Mutating a minibinder against a fly GST N-terminal domain-containing protein

The surface this binder covers is mostly helical, with a loop along one side. It is a patch of methionine, leucine, proline and tryptophan side chains, with charged and polar residues around it. The target is a GST N-terminal domain-containing protein from Acalyptratae, possibly shown as just one domain, and the binder has 65 residues in four helices.

Target sequence: MSAPILYYDDRSPPVRSCLMLIKMLNINVELRFVDLFKGAQFDKDFLALNPQHSVPTLVHNELLLTDSHVILIHLAEHFDEAGKWWPKEYADRMKVFNRLFFECSFLFRRDSDLMVLSRRVNCKL

Starting binder: MEEILKLLAEFFPDMSEEKREVLRKLLEKIAEEDGEPVMRALAFPLGEKVYEADDPKEVLRILSN

The two are predicted to dock like this:
Amino acid sequence: MSAPILYYDDRSPPVRSCLMLIKMLNINVELRFVDLFKGAQFDKDFLALNPQHSVPTLVHNELLLTDSHVILIHLAEHFDEAGKWWPKEYADRMKVFNRLFFECSFLFRRDSDLMVLSRRVNCKL
Amino acid sequence: MEEILKLLAEFFPDMSEEKREVLRKLLEKIAEEDGEPVMRALAFPLGEKVYEADDPKEVLRILSN
């Protein structure tokens, strides 16, 4: 089984979330720096890997994952043997998803149809 | 809780005291309502979100529903 490869720039807050879990679980991850300030996310080879040109990007077991929340779940499912950082109980996982998707979709007031449109635009990171 | 906050201080050393307190309150509320396993799974994503917030008190209000 190969080590996960994480494309990162630690100036990115979503990358920091992944790095915290990696440290907590002591995961052996191959780190590849993508200098966002210098535009490395637009390099030909990185765009070929991830057309969204975003970090964090994780490659592991032939999966390419470009969302930090999905990366956190993936890392916990594969490396959190004690089940401390991702719940094994179905109901608890659903509660986590419920809060994560609300966070992703809406952090603003839950009013009117304009909030639905805002959700679609804001969730595209 | 203290393990989580220590790690956040390491990775977000410039997080304001207001944001740190908001995050603590949010995680405490989640642990109370949904249990420790749910709170632990959300700690890092919510830490990120509170760090990025322009108005951390508004984030607390919305996510505490």

Every structure and verdict here comes from computed predictions of the interface, not from measurement. Each candidate is made from the best design so far, the incumbent, and compared with it.

Candidate 1 changes Asp34 to Glu in the binder's second helix. The predicted interaction with the target is essentially unaffected. Aspartate lies against the target's Lys95 and forms a salt bridge with its Arg99. Glutamate keeps both and adds some packing on Arg99, so either acid seems to suit this positive edge. Asp34 stays.

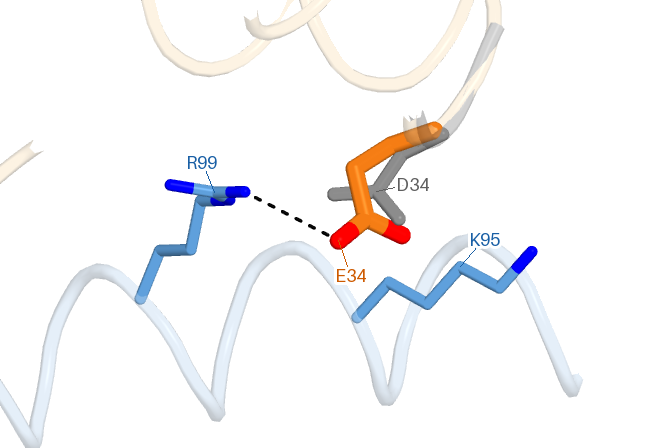
Binder Asp34 to Glu beside target Lys95 and Arg99, with the old side chain gray, the new one orange and target residues blue. Here and below, any dashes link polar atoms that lie close in one sampled model; the discussion ignores those that don't recur across predictions.

Candidate 2 combines Phe44 to Glu, Glu58 to Trp and Asn65 to Tyr. Predicted affinity goes down sharply, and no reliable bound arrangement emerges. In the incumbent, Phe44 on the third helix sits against the target's Ser17, Met20, Leu21 and Trp85, while the other two positions make no consistent contact. Burying a charge in that greasy pocket is the likeliest problem, though the mutations aren't separated. All are dropped.

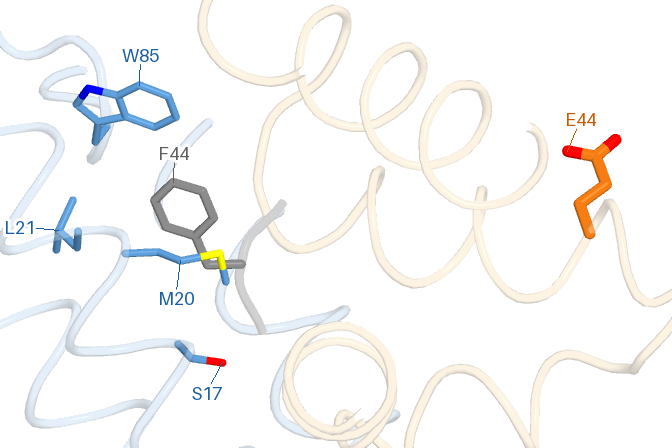
Binder Phe44 to Glu, overlaid on the earlier design's pose, with target Ser17, Met20, Leu21 and Trp85.

Candidate 3 changes Leu7 to Ala in the first helix. This may render the binder more potent at binding the target, according to the prediction. Leucine rests on the target's Met20 and Met24, which alanine only grazes. Elsewhere, the binder's Asp14 gains a salt bridge to the target's Arg16, and its Phe44 stops packing on the target's Ser17. The helix may settle a little differently, but the local contacts don't explain the gain. This becomes the incumbent.

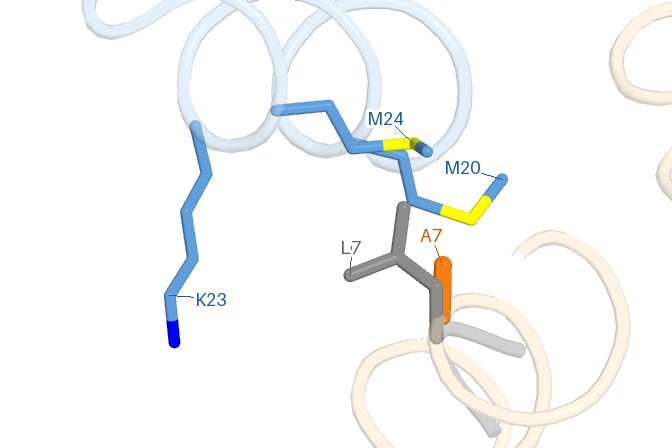
Binder Leu7 to Ala, with target Met20, Lys23 and Met24.

Candidate 4 combines Ala7 to Met, Pro45 to Thr and Tyr51 to Phe. The variant is predicted to bind about equally well. Methionine reaches the target's Met20, Lys23 and Met24. Threonine keeps proline's contacts with the target's His69 and Leu100 but loses Leu72, and phenylalanine covers the target's Pro13 as tyrosine does. Gains and losses could be cancelling, so none of these is shown to be neutral alone. The incumbent stays.

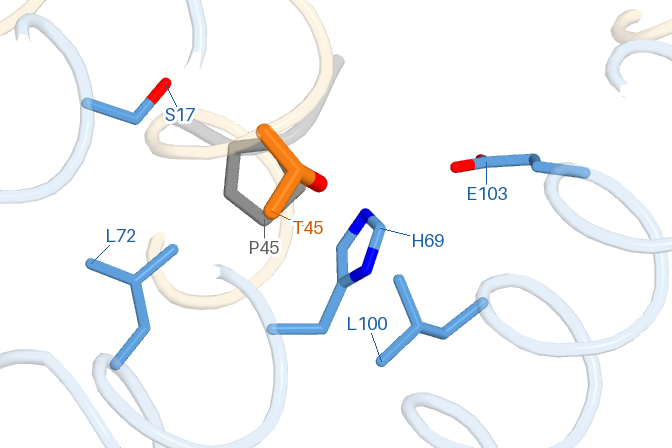
Binder Pro45 to Thr, with target Ser17, His69, Leu72, Leu100 and Glu103.

Candidate 5 changes Arg40 to Met in the third helix. The modelled interaction comes out much the same. Arginine lies along the target's Lys84 and Trp85 and hydrogen bonds to the Lys84 backbone. Methionine gives up the bond but still covers both residues, which suggests that the packing of a long side chain can be enough here. Arg40 is retained.

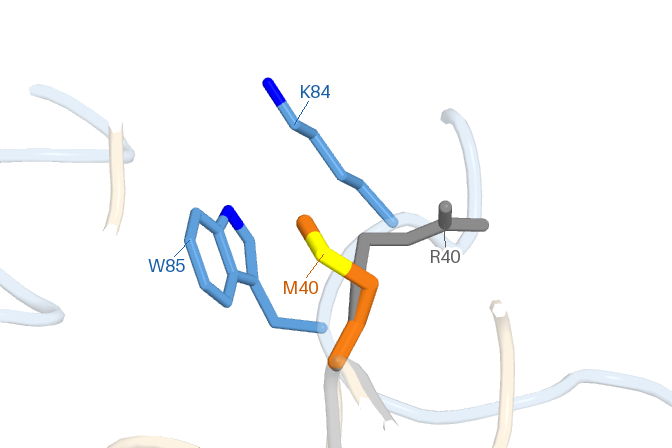
Binder Arg40 to Met, with target Lys84 and Trp85.

Candidate 6 changes Pro45 to Ser. Predicted affinity holds steady. Proline, in the third helix, fits against the target's His69, Leu72 and Leu100, whereas serine just brushes these and Glu103. Other contacts shuffle: the binder's Ala7 moves onto the target's Met20 and Met24, and its Glu48 loses a hydrogen bond to the target's Ser17. Proline's packing appears dispensable, but with nothing gained it stays.

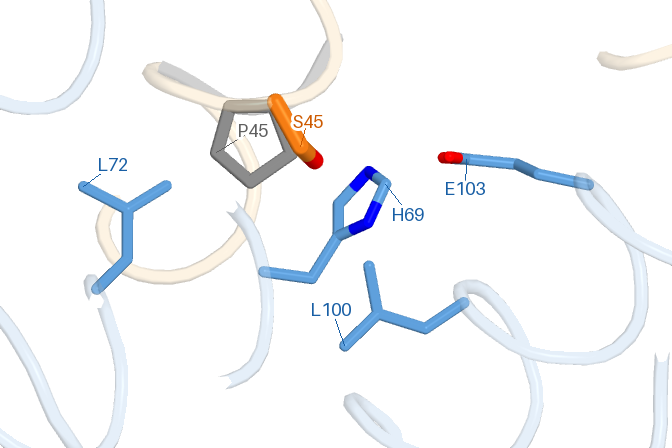
Binder Pro45 to Ser, with target His69, Leu72, Leu100 and Glu103.

Candidate 7 combines Ala7 to Asp, Phe44 to Ile and Leu46 to Asn. These are expected to make the binder far less potent at binding the target, and the model cannot place it with confidence. Aspartate puts a charge by the target's Met20 and Met24, and isoleucine replaces the ring that spans the target's Met20, Leu21, Met24 and Trp85. Leu46 hardly reaches the target's Glu103, so asparagine there may matter more to the binder's own fold. Any of these could be responsible, and none is kept.

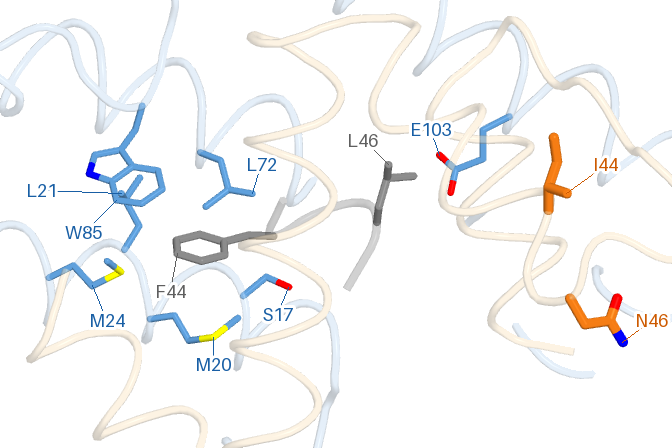
Binder Phe44 to Ile and Leu46 to Asn, overlaid on the earlier design's pose, with target Ser17, Met20, Leu21, Met24, Leu72, Trp85 and Glu103.

Candidate 8 combines Leu8 to Phe, Pro37 to Val and Leu42 to Arg. The variant probably binds much worse, with no dependable complex predicted. In the incumbent, Leu8 touches the target's Met20, Pro37 skims its Pro87 and Asp92, and Leu42 nestles against its Val96, Arg99 and Leu100. I suspect Arg42, which brings a positive charge to a hydrophobic spot beside another arginine, but it isn't tested alone. The incumbent stays.

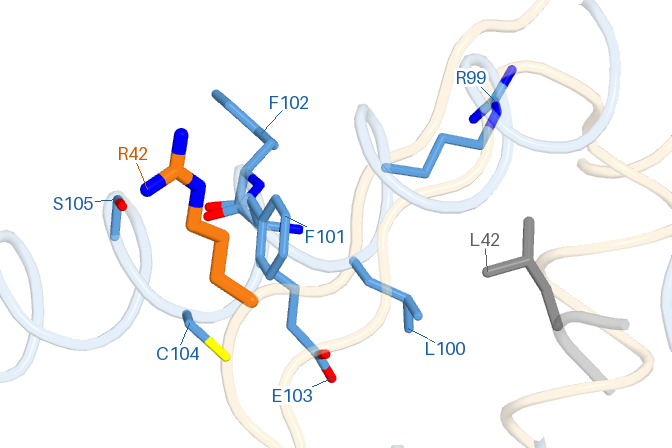
Binder Leu42 to Arg, overlaid on the earlier design's pose, with the target stretch from Arg99 to Ser105.

Candidate 9 changes Phe44 to Leu. The predicted interaction suffers. Leucine keeps the target's Met20 and Leu21 and picks up Leu72, but no longer reaches Met24 or Trp85. Being hydrophobic is apparently not enough, and the pocket seems to need the breadth of the ring. That also fits the earlier results with glutamate and isoleucine here. Phe44 stays.

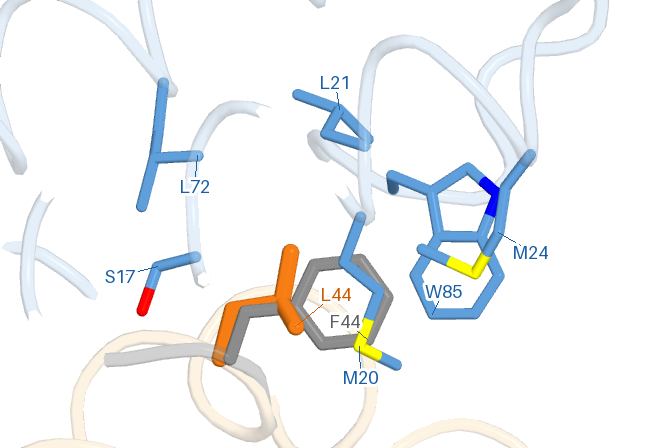
Binder Phe44 to Leu, with target Ser17, Met20, Leu21, Met24, Leu72 and Trp85.

Candidate 10 changes Arg40 to Lys. Computed affinity goes down. Lysine still lies on the target's Trp85 but loses both the packing on Lys84 and the hydrogen bond to its backbone. Since methionine also lacks that bond and is tolerated, the lost packing is the better explanation. Keeping the charge does not make this a safe swap, and Arg40 stays.

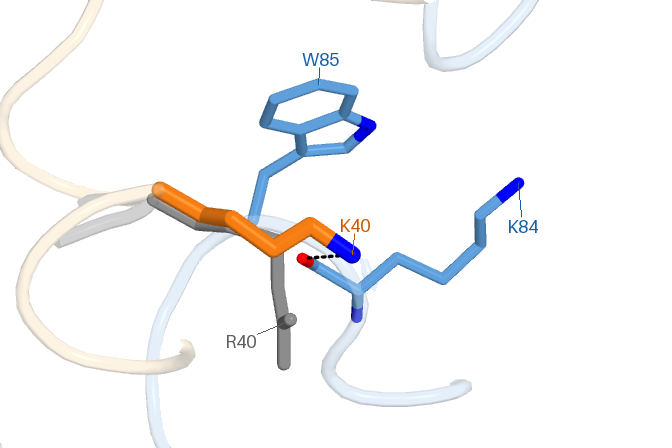
Binder Arg40 to Lys, with target Lys84 and Trp85.

Candidate 11 combines Glu3 to Arg, Phe11 to Ile and Glu48 to Arg. Together they are predicted to leave the binder less potent than the incumbent. Position 3 loses its contact with the target's Met24 and its salt bridge to Lys84. Ile11 keeps the target's Arg16 and Met20 but lets go of Leu19 and Lys23. Arg48 stays on the target's Pro13 and Pro14, trading a hydrogen bond to Ser17 for bonds to Ser68 and the Leu125 backbone. The first helix's losses plausibly outweigh these new bonds, though the blame can't be divided. All are discarded.

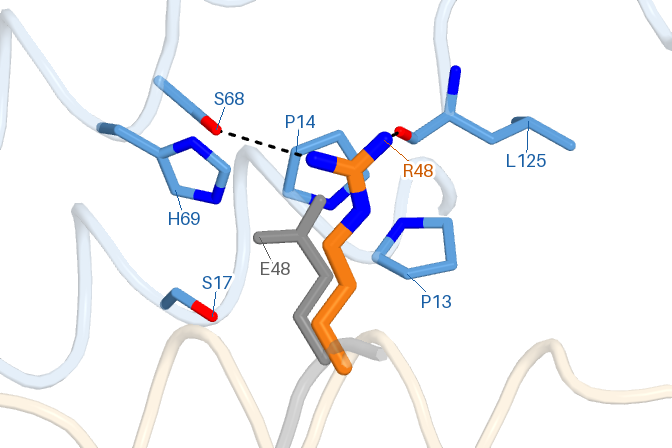
Binder Glu48 to Arg, with target Pro13, Pro14, Ser17, Ser68, His69 and Leu125.

Candidate 12 changes Phe12 to Tyr in the loop after the first helix. The variant probably binds better, going by the model. Phenylalanine contacts the target's Pro13, Arg16 and Met20. Tyrosine keeps the first two and hydrogen bonds to the Pro13 backbone. That bond may explain the gain, although other contacts also shift: the binder's Pro37 now meets the target's Pro87, and its Asp14 loses the salt bridge to the target's Arg16. Tyr12 joins Ala7 in the new incumbent.

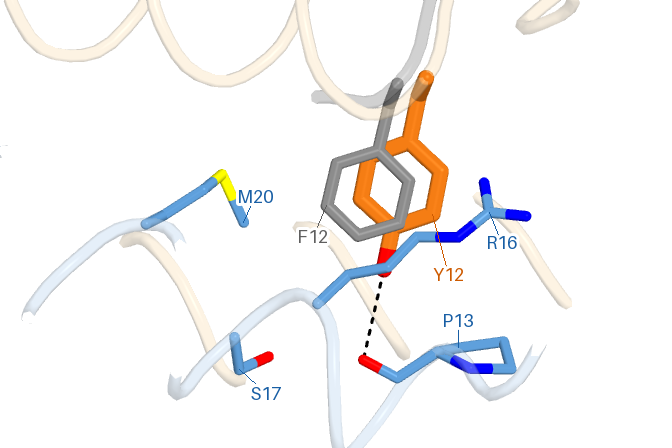
Binder Phe12 to Tyr, with target Pro13, Arg16, Ser17 and Met20.

Candidate 13 changes Pro45 to His. The modelled interaction with the target weakens. Histidine keeps the target's His69 and Leu100, loses Leu72, packs on Glu103 and hydrogen bonds to both His69 and Glu103. That looks attractive, and the contacts don't account for the drop, particularly as serine manages with so little packing. The mutation is not adopted.

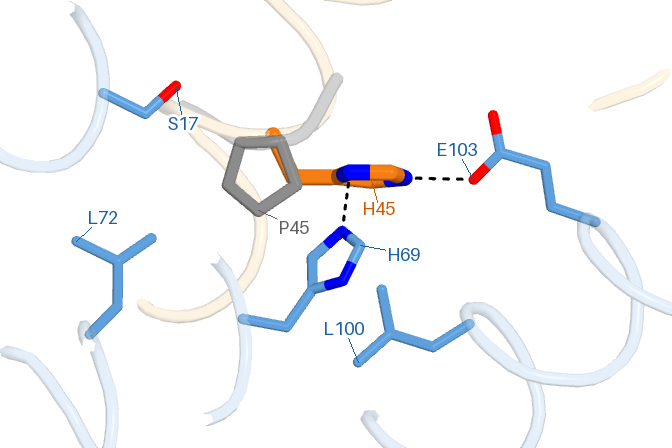
Binder Pro45 to His, with target Ser17, His69, Leu72, Leu100 and Glu103.

Candidate 14 changes Tyr51 to Met in the third helix. Predicted affinity falls. Tyrosine rests on the target's Pro13, while methionine finds no lasting contact, and the binder's Tyr12 stops packing on that proline too. Aromatic faces stack well on proline, so the ring is probably what matters, consistent with Phe51 keeping the contact in candidate 4. Tyr51 stays.

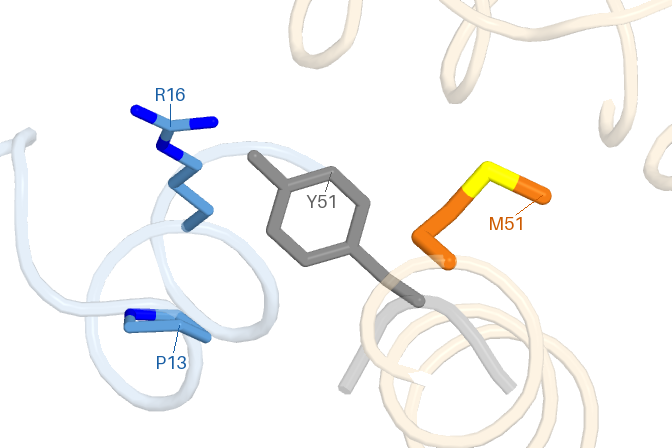
Binder Tyr51 to Met, with target Pro13 and Arg16.

Candidate 15 changes Ile62 to Trp in the fourth helix. The binder is expected to be about as potent as the incumbent. Isoleucine touches the target's Phe102, Phe106 and Leu107, while tryptophan touches Phe102 and Glu103. The binder's Leu63 comes off the target's Phe102, but its Arg61 also escapes a like-charge approach to the target's Arg110. These shifts may offset each other, and Ile62 is retained.

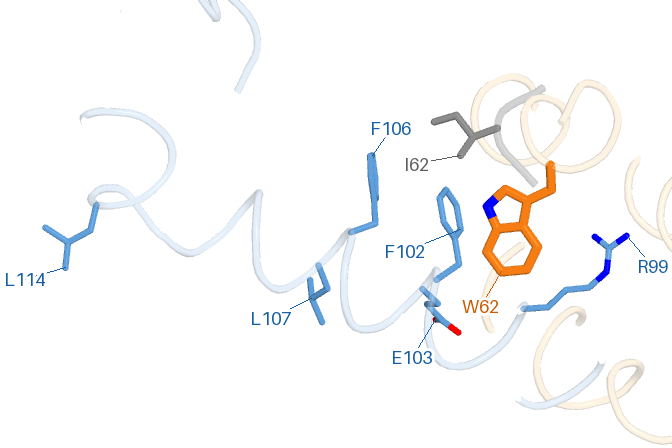
Binder Ile62 to Trp, with target Arg99, Phe102, Glu103, Phe106, Leu107 and Leu114.

Candidate 16 combines Leu8 to Phe, Asp14 to Glu and Pro45 to His. The variant is predicted to bind better. Phe8 lies on the target's Met20 as leucine does. Glu14 forms a salt bridge with the target's Arg16, which the shorter aspartate scarcely reaches in the incumbent. His45 again trades the target's Leu72 for hydrogen bonds to His69 and Glu103, but now the binder's Phe44 picks up Leu72 and its Glu48 bonds to the target's Ser17. Since His45 alone is unfavorable, either its partners outweigh it or it fits better in their company. All three are kept, and Phe8 being tolerated here points to the other mutations in candidate 8.

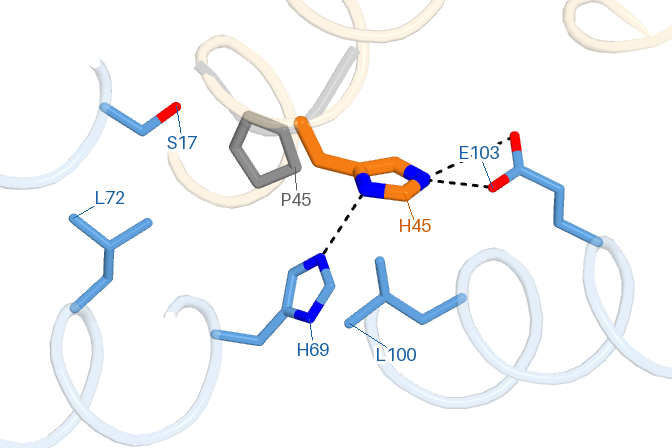
Binder Pro45 to His, with target Ser17, His69, Leu72, Leu100 and Glu103.

That candidate is the best overall, carrying Leu7 to Ala, Leu8 to Phe, Phe12 to Tyr, Asp14 to Glu and Pro45 to His. Its interface is modelled with confidence, and it is predicted to bind far better than the starting design.

Final binder: MEEILKAFAEFYPEMSEEKREVLRKLLEKIAEEDGEPVMRALAFHLGEKVYEADDPKEVLRILSN

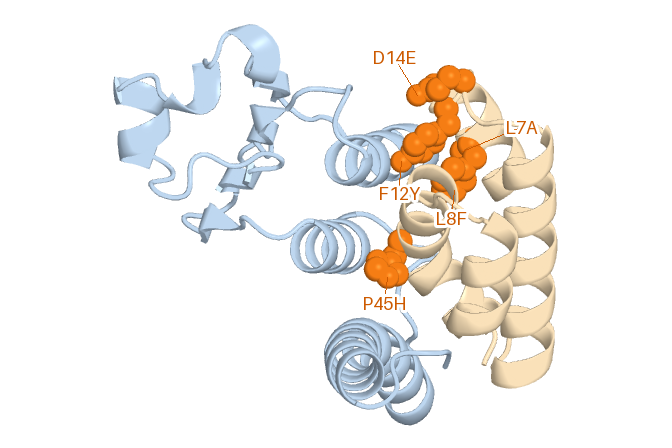
The whole final complex, with the target pale blue, the binder pale orange and side chains that differ from the start shown as orange spheres.

For this target, the predictions favor a hydrophobic center built on the binder's third helix: Phe44 in the pocket around the target's Met20, Leu21, Met24 and Trp85, and probably Leu42 against its Val96 and Leu100. They favor rings at binder positions 12 and 51 by the target's Pro13, with tyrosine preferred at 12, although its backbone hydrogen bond does not persist in the final model. Alanine beats leucine at binder position 7, and position 40 needs a side chain that covers both the target's Lys84 and Trp85, as arginine and methionine do.

Around the rim, the favored design sets acids at binder positions 3, 10, 14, 33 and 34 against the target's Lys84, Lys23, Arg16 and Arg99, though none is shown to be essential alone. Binder position 62 has some latitude, and histidine at 45 is supported only alongside Phe8 and Glu14. The predictions argue against shrinking Phe44, removing the ring at 51 or putting lysine at 40, and, on the less direct evidence of combined mutations, against charges at binder positions 7, 42 and 44.